# Editing a minibinder against a plasmid stabilization protein

The target, a Pseudomonadota plasmid stabilization protein or one domain of it: MTARAQADVGRLHRFLVEKDIQTAKRAVLAIRDALVPLRQSPEIGRPVEDHPGLRELVIEFGASGYLAMYRFEPALDTVSILAIKHQLEDDYT

The starting 67-residue minibinder: RKPKIYMSEEAIKEFAIDFAKKFKGISEEAAIAFFKGLSRLMNEDASEEEIKEDVEIFKKMLKEYMQ

Backbone model:
Amino acid sequence: MTARAQADVGRLHRFLVEKDIQTAKRAVLAIRDALVPLRQSPEIGRPVEDHPGLRELVIEFGASGYLAMYRFEPALDTVSILAIKHQLEDDYT
Amino acid sequence: RKPKIYMSEEAIKEFAIDFAKKFKGISEEAAIAFFKGLSRLMNEDASEEEIKEDVEIFKKMLKEYMQ
């Protein structure tokens, strides 16, 4: 493999990694923007049937999103995030 | 005075698997760095020990999934 070919492969690899990093950063920011307000308003999530205290919050991101399951524990002054799932799996059951 | 946001071990594990599926081109090291950053952003006053514990759970699950 020539030195030029090795440089081209390295540049392509870096480009692909950088695109995934930008997408990952956007996902992290979307999750943060959805979850941090729970510190002030833990009641904004939808209550889960038959599970007192458990709530769901939809996190918008792209064509699909994430679903956060959480519980507010006032005695501990804590919002407990119990699960964060990408909703795409529900579409393929 | 503000409530802390706590992630359970199960939530961290599920996030690690979903993250690896979503971002196949990202390195393990970069994925760990992003999770650490998220943990700090969610709890500005979190201790280093709290962050380390959560990061170790994420890292372990990520390694198991990506093998």
């Amino acid at each position: 493999m020539t030195a030029r070919a090795q440089a081209d492969v390295g540049r392509l690899h870096r480009f692909l990694v950088e695109k995934d990093i930008q997408t990952a950063k956007r996902a992290v920011l979307a999750i943060r923007d959805a979850l941090v307000p729970l510190r002030q308003s833990p009641e904004i999530g939808r209550p889960v049937e038959d599970h007192p205290g458990l709530r769901e919050l939809v996190i918008e991101f792209g064509a699909s999103g994430y679903l956060a399951m959480y519980r507010f524990e006032p005695a501990l002054d804590t919002v407990s995030i119990l699960a964060i799932k990408h909703q795409l799996e529900d579409d393929y059951t | 005075r503000k409530p802390k946001i706590y992630m359970s071990e199960e939530a961290i594990k599920e996030f690690a698997i979903d993250f690896a599926k979503k971002f196949k081109g990202i390195s393990e090291e970069a994925a760990i760095a992003f999770f650490k950053g998220l943990s700090r952003l969610m709890n500005e006053d979190a201790s280093e020990e709290e962050i380390k514990e959560d990061v170790e759970i994420f890292k372990k699950m990520l390694k198991e999934y990506m093998q």

The target's site has a helical part, from Val17 to Gln40, and a strand part that includes Phe72 and Asp77 through His86. All structures and binding changes here come from computation, not measurement.

## Leu41Gly

The starting design has no reliable pose, so Leu41, in its second helix, has no assignable contacts. Say we engineer in Leu41Gly: gain, loss, or no real change in binding?

A large predicted gain, and the edit is kept. Gly41 only grazes the target's Arg32 and Val36. Removing bulk may let the helices approach each other.

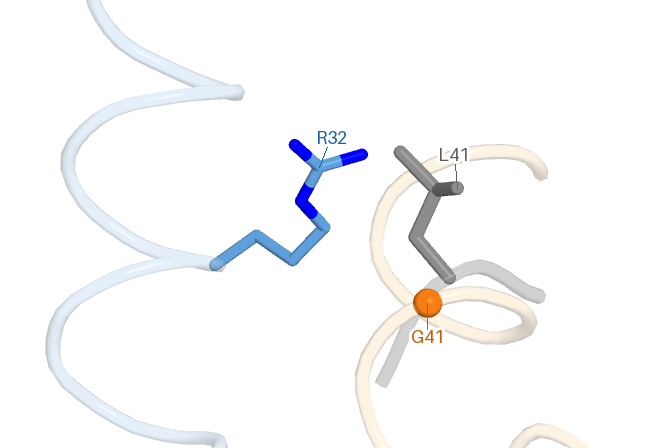
Leu41Gly beside target Arg32, with the old side chain gray, the new residue orange and the target blue. Dashes in these pictures mark polar contacts in a single prediction; the text goes by what most predictions agree on, which may be fewer bonds.

## Ile5Lys

Ile5, on the binder's strand, rests against the target's Arg39 and Ile81. Quick check on Ile5Lys: gain, loss, or wash?

A large predicted loss. No dependable pose remains, probably because a charge is costly to bury where a hydrophobic side chain fits.

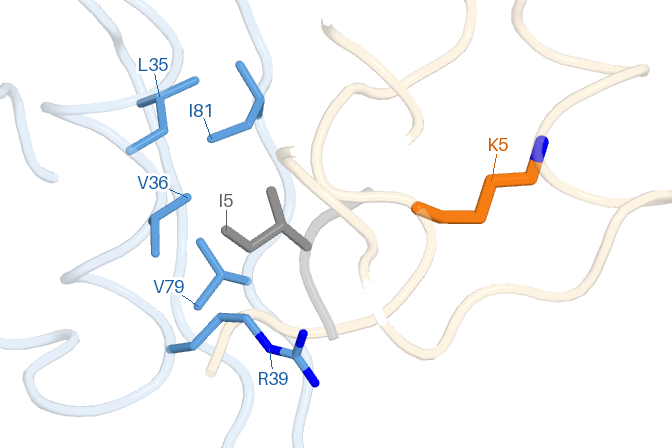
Ile5Lys laid onto the earlier design's pose, among target Leu35, Val36, Arg39, Val79 and Ile81.

## Glu10Lys

Glu10, in the binder's first helix, makes no lasting target contact. If the best design so far acquires Glu10Lys, which way does binding move?

Upward, the prediction says, and the edit stays. Lys10 has no stable partner either, so contacts do not explain the gain. Longer-range electrostatics may contribute.

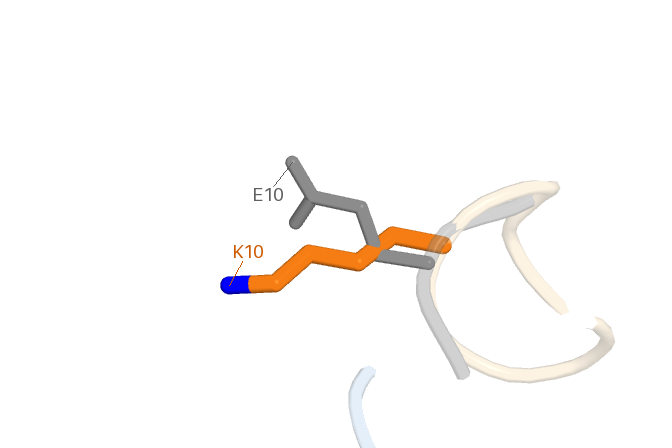
Glu10Lys, with no target residue close enough to draw.

## Lys22Arg

The binder's Lys22, in the first helix, leans on the target's His86. Say we introduce Lys22Arg: does binding change?

No real change is predicted, so lysine stays. Arginine adds a hydrogen bond to His86, while binder Phe34 loses target Val28. The new bond may gain little over bonding to water.

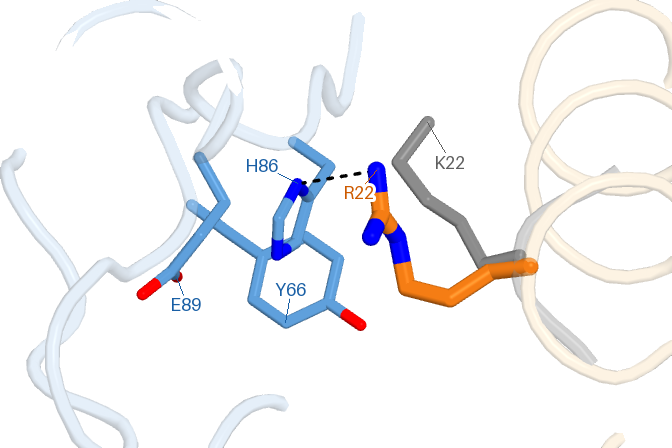
Lys22Arg with target Tyr66, His86 and Glu89.

## Lys4Arg

Lys4, on the binder's strand, forms backbone hydrogen bonds with the target's Asp77 and Val79. Is Lys4Arg a gain, a loss, or a wash?

A predicted wash, not carried forward. Binder Lys2 loses target Gln40, but the strand pairing persists, presumably because it uses only backbone atoms.

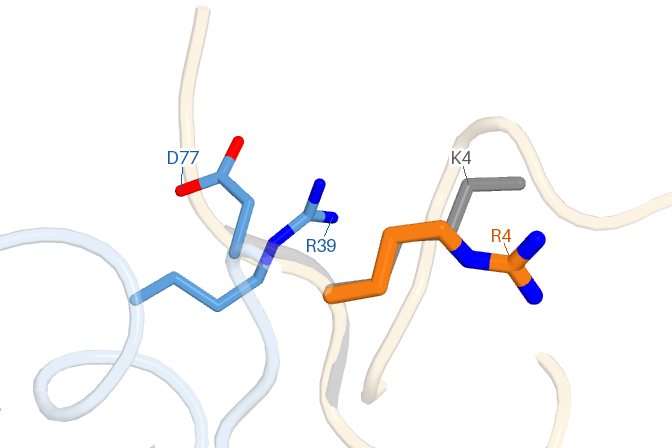
Lys4Arg with target Arg39 and Asp77.

## Pro3Val

The binder's loop residue Pro3 hydrogen-bonds through its backbone to target Arg39 and nestles against it, Phe72, Asp77 and Thr78. Where would Pro3Val move binding?

Probably nowhere: the prediction is flat, and proline stays. Valine bonds to Arg39's backbone and also reaches target Pro42 and Val79, while binder Ile5 loses target Leu35. Either compact, nonpolar residue seems to fit.

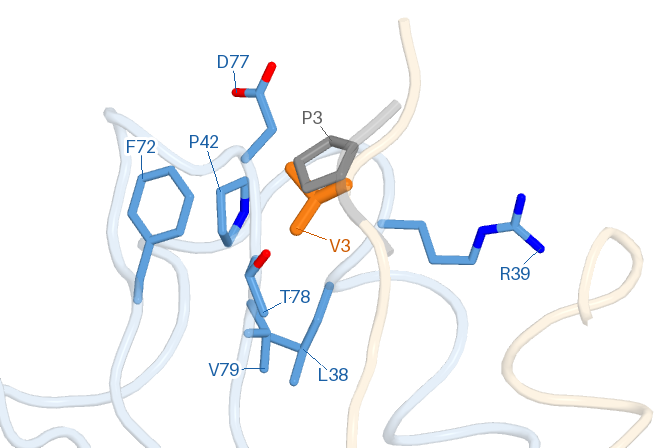
Pro3Val amid target Arg39, Pro42, Phe72, Asp77, Thr78 and Val79.

## Pro3Gly/Met42Glu

Binder Pro3 occupies that same niche, while Met42, in the second helix, brushes the target's Arg32, Leu35, Val36 and Arg39. Say we make Pro3Gly/Met42Glu: gain, loss, or neither?

A large predicted loss, with no convincing pose. Glycine may loosen the loop, or glutamate may suit its nonpolar neighbours poorly. The trial cannot separate them.

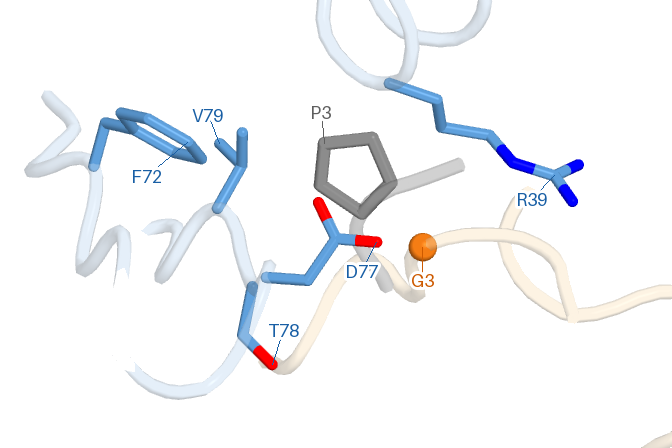
Pro3Gly with target Arg39, Phe72, Asp77, Thr78 and Val79.

## Leu38Val

Leu38, in the binder's second helix, presses against the target's Ile31 and Arg32. Quick check on Leu38Val: gain, loss, or wash?

A large predicted loss, and the binder finds no settled pose. Valine is shorter and less suited to helices, so it may fail to fill the space.

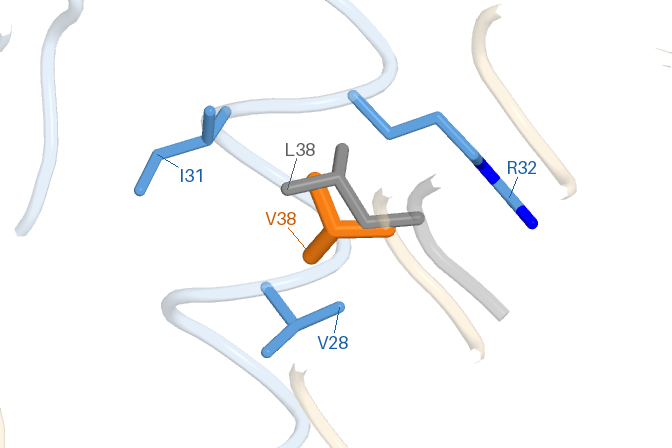
Leu38Val with target Val28, Ile31 and Arg32.

## Leu38Phe

Suppose the same leucine, against target Ile31 and Arg32, grows instead. Which way does Leu38Phe move binding?

Sharply downward, by prediction. The ring keeps both partners and adds target Val28. Binder Ser8, Ala11 and Glu14 gain contacts along the target's strand, but binder Met7 loses target Ile84 and binder Phe34 loses Val28. The extra bulk seems to shift the binder's seating.

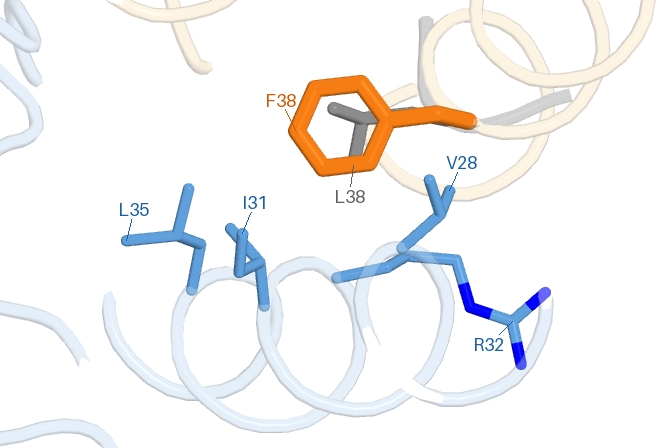
Leu38Phe with target Val28, Ile31, Arg32 and Leu35.

## Phe19Ile

Phe19, in the binder's first helix, covers the target's Ala24 and Val28. Say we build Phe19Ile: gain, loss, or no real change?

A large computed loss. Isoleucine holds no steady contact, and binder Met7 and Phe15 both leave target Ile84, although new contacts form elsewhere. The ring's reach probably helps position this helix.

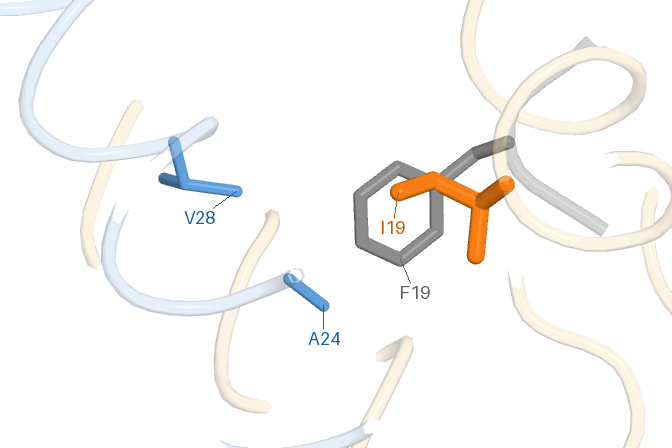
Phe19Ile with target Ala24 and Val28.

## Lys4Thr/Asn43Lys

Binder Lys4 pairs with target Asp77 and Val79, and the binder's loop residue Asn43 skims target Arg39. Is Lys4Thr/Asn43Lys a gain, a loss, or a wash?

A predicted loss. Thr4 keeps the pairing, and Lys43 has no regular partner. Binder Asp18 gains target His86, while binder Ile5 loses target Leu35. Repulsion between Lys43 and Arg39 is plausible, but neither edit is isolated.

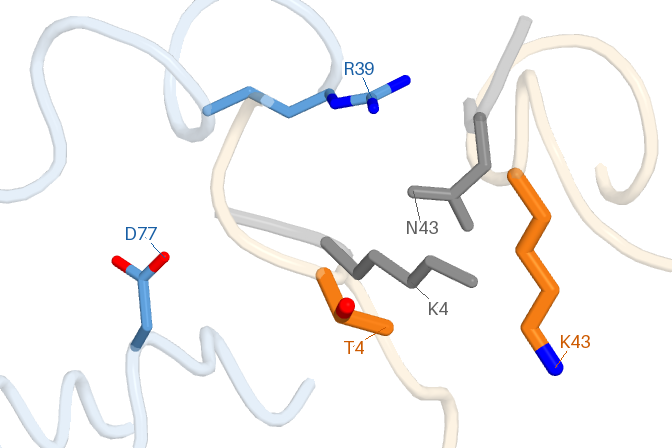
Lys4Thr/Asn43Lys with target Arg39 and Asp77.

## Lys2Asn/Tyr6Lys

The binder's loop residue Lys2 touches target Arg39 and Gln40. Its strand residue Tyr6 pairs with target Val79 and Ile81 and lies against Ser80. Where would Lys2Asn/Tyr6Lys take binding?

Upward, as modelled, and both edits are kept. Asn2 retains only Arg39, and Lys6 only the backbone pairing. Binder Lys4 gains target Thr78, while binder Phe34 loses target Val28. These contacts offer no clear explanation, and neither edit can take sole credit.

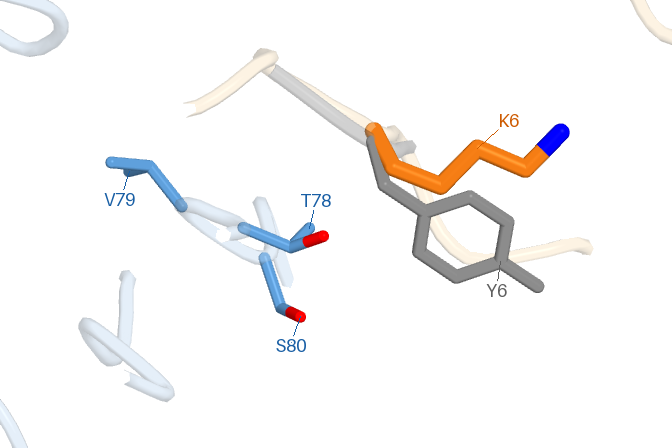
Tyr6Lys with target Thr78, Val79 and Ser80.

## Leu38Phe

In the updated binder, Leu38 still meets target Ile31 and Arg32. Say we try Leu38Phe here: gain, loss, or neither?

A large predicted loss. The ring again adds target Val28, binder Ser8 and Ala11 gain strand contacts, and binder Met7 leaves target Ile84. With valine also disfavored, this spot appears to need leucine's size and shape.

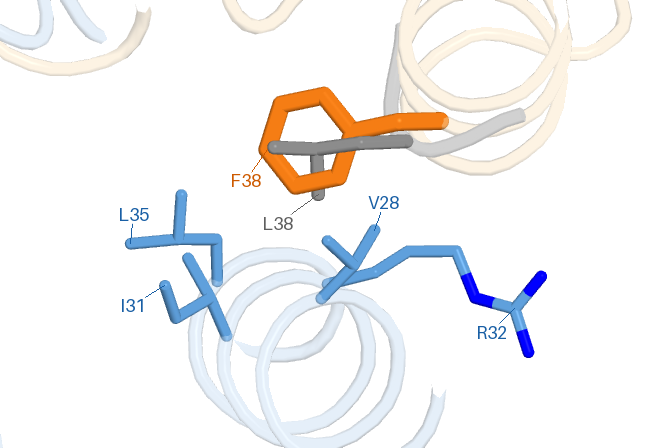
Leu38Phe beside target Val28, Ile31, Arg32 and Leu35.

## Phe23Leu

Phe23, in a binder loop, spans the target's Thr23, Ala24 and Ala27. Quick check on Phe23Leu: gain, loss, or wash?

A large modelled loss. Leucine reaches only Ala24. Binder Ser8 and Ala11 gain strand contacts as binder Phe15 loses target Ile84. A patch of such small target residues likely needs a broad ring to cover it.

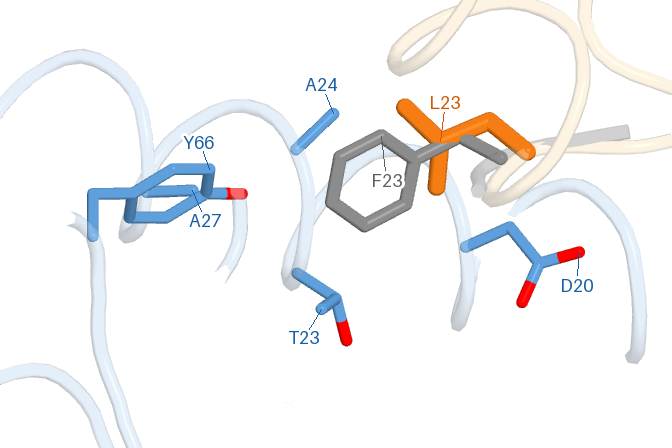
Phe23Leu with target Asp20, Thr23, Ala24, Ala27 and Tyr66.

## Lys22Arg/Ile32Val

Binder Lys22 touches target His86, while Ile32, in the binder's second helix, has no consistent target contact. If the best design so far acquires Lys22Arg/Ile32Val, where does binding go?

It is expected to stay flat, and neither edit is kept. Arg22 hydrogen-bonds to His86. Val32 remains without a target partner, so trimming it probably matters little.

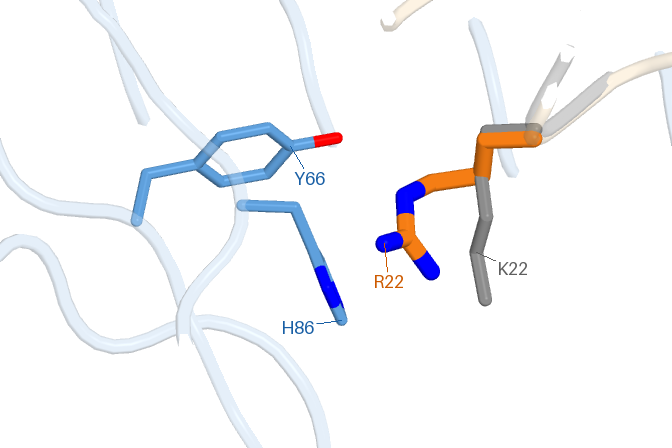
Lys22Arg with target Tyr66 and His86.

## Lys4Arg

Binder Lys4 now touches target Thr78, besides pairing with Asp77 and Val79. Say we introduce Lys4Arg here: gain, loss, or no real change?

No real change is computed, so lysine stays. The backbone bonds survive and the Thr78 contact goes, suggesting that it contributes little.

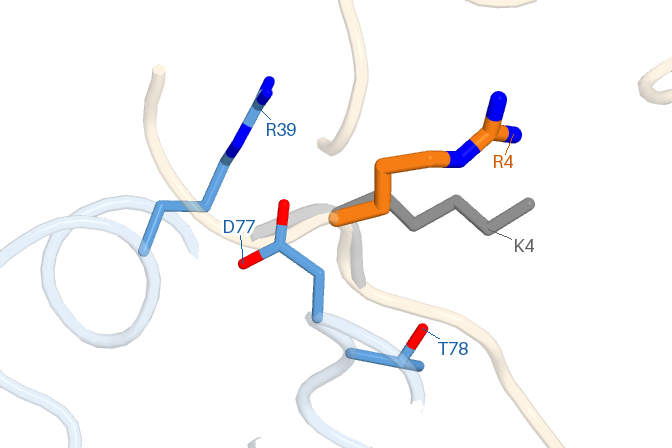
Lys4Arg with target Arg39, Asp77 and Thr78.

## Lys22Arg

Binder Lys22 still rests on target His86. Is Lys22Arg alone a gain, a loss, or a wash?

A predicted wash, and it is not kept. The His86 hydrogen bond returns, and binder Ile26 gains target Asp20 and Ile21. These additions may be too peripheral to matter.

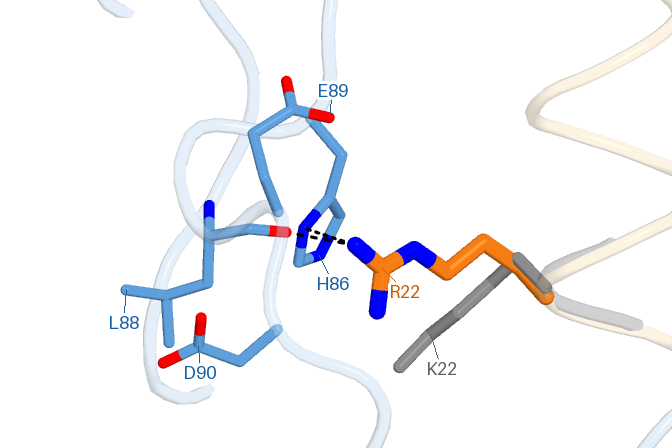
Lys22Arg with target His86, Leu88, Glu89 and Asp90.

## Lys2Asn/Tyr6Lys/Glu10Lys/Leu41Gly

The best design overall, predicted to bind far better than the start and in a well-defined pose: RNPKIKMSEKAIKEFAIDFAKKFKGISEEAAIAFFKGLSRGMNEDASEEEIKEDVEIFKKMLKEYMQ

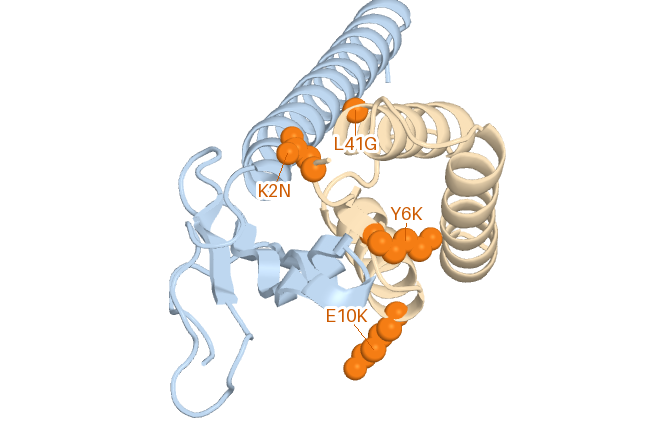
The final complex, with the target pale blue, the binder pale orange and the changed side chains as orange spheres.

The predictions favor a binder whose residues 4, 6 and 8 pair through their backbone with the target's Asp77, Val79 and Ile81. Binder position 4 accepts lysine or arginine, position 3 suits compact proline or valine, and position 5 favors hydrophobic isoleucine over lysine.

Against the target's helix, they favor aromatic rings at binder positions 19 and 23, leucine at 38 and tiny glycine at 41. Lysine is preferred to glutamate at 10, and Asn2 and Lys6 are favored as a pair. Binder Asp45 forms a salt bridge with target Arg39, though its value is untested.

Avoid charging binder position 5, resizing 38 or shrinking either ring. Watch also for binder Met7 or Phe15 leaving target Ile84, which accompanies every large predicted loss that retains a pose. Extra hydrogen bonds alone, as with arginine at 22, bring no clear predicted benefit.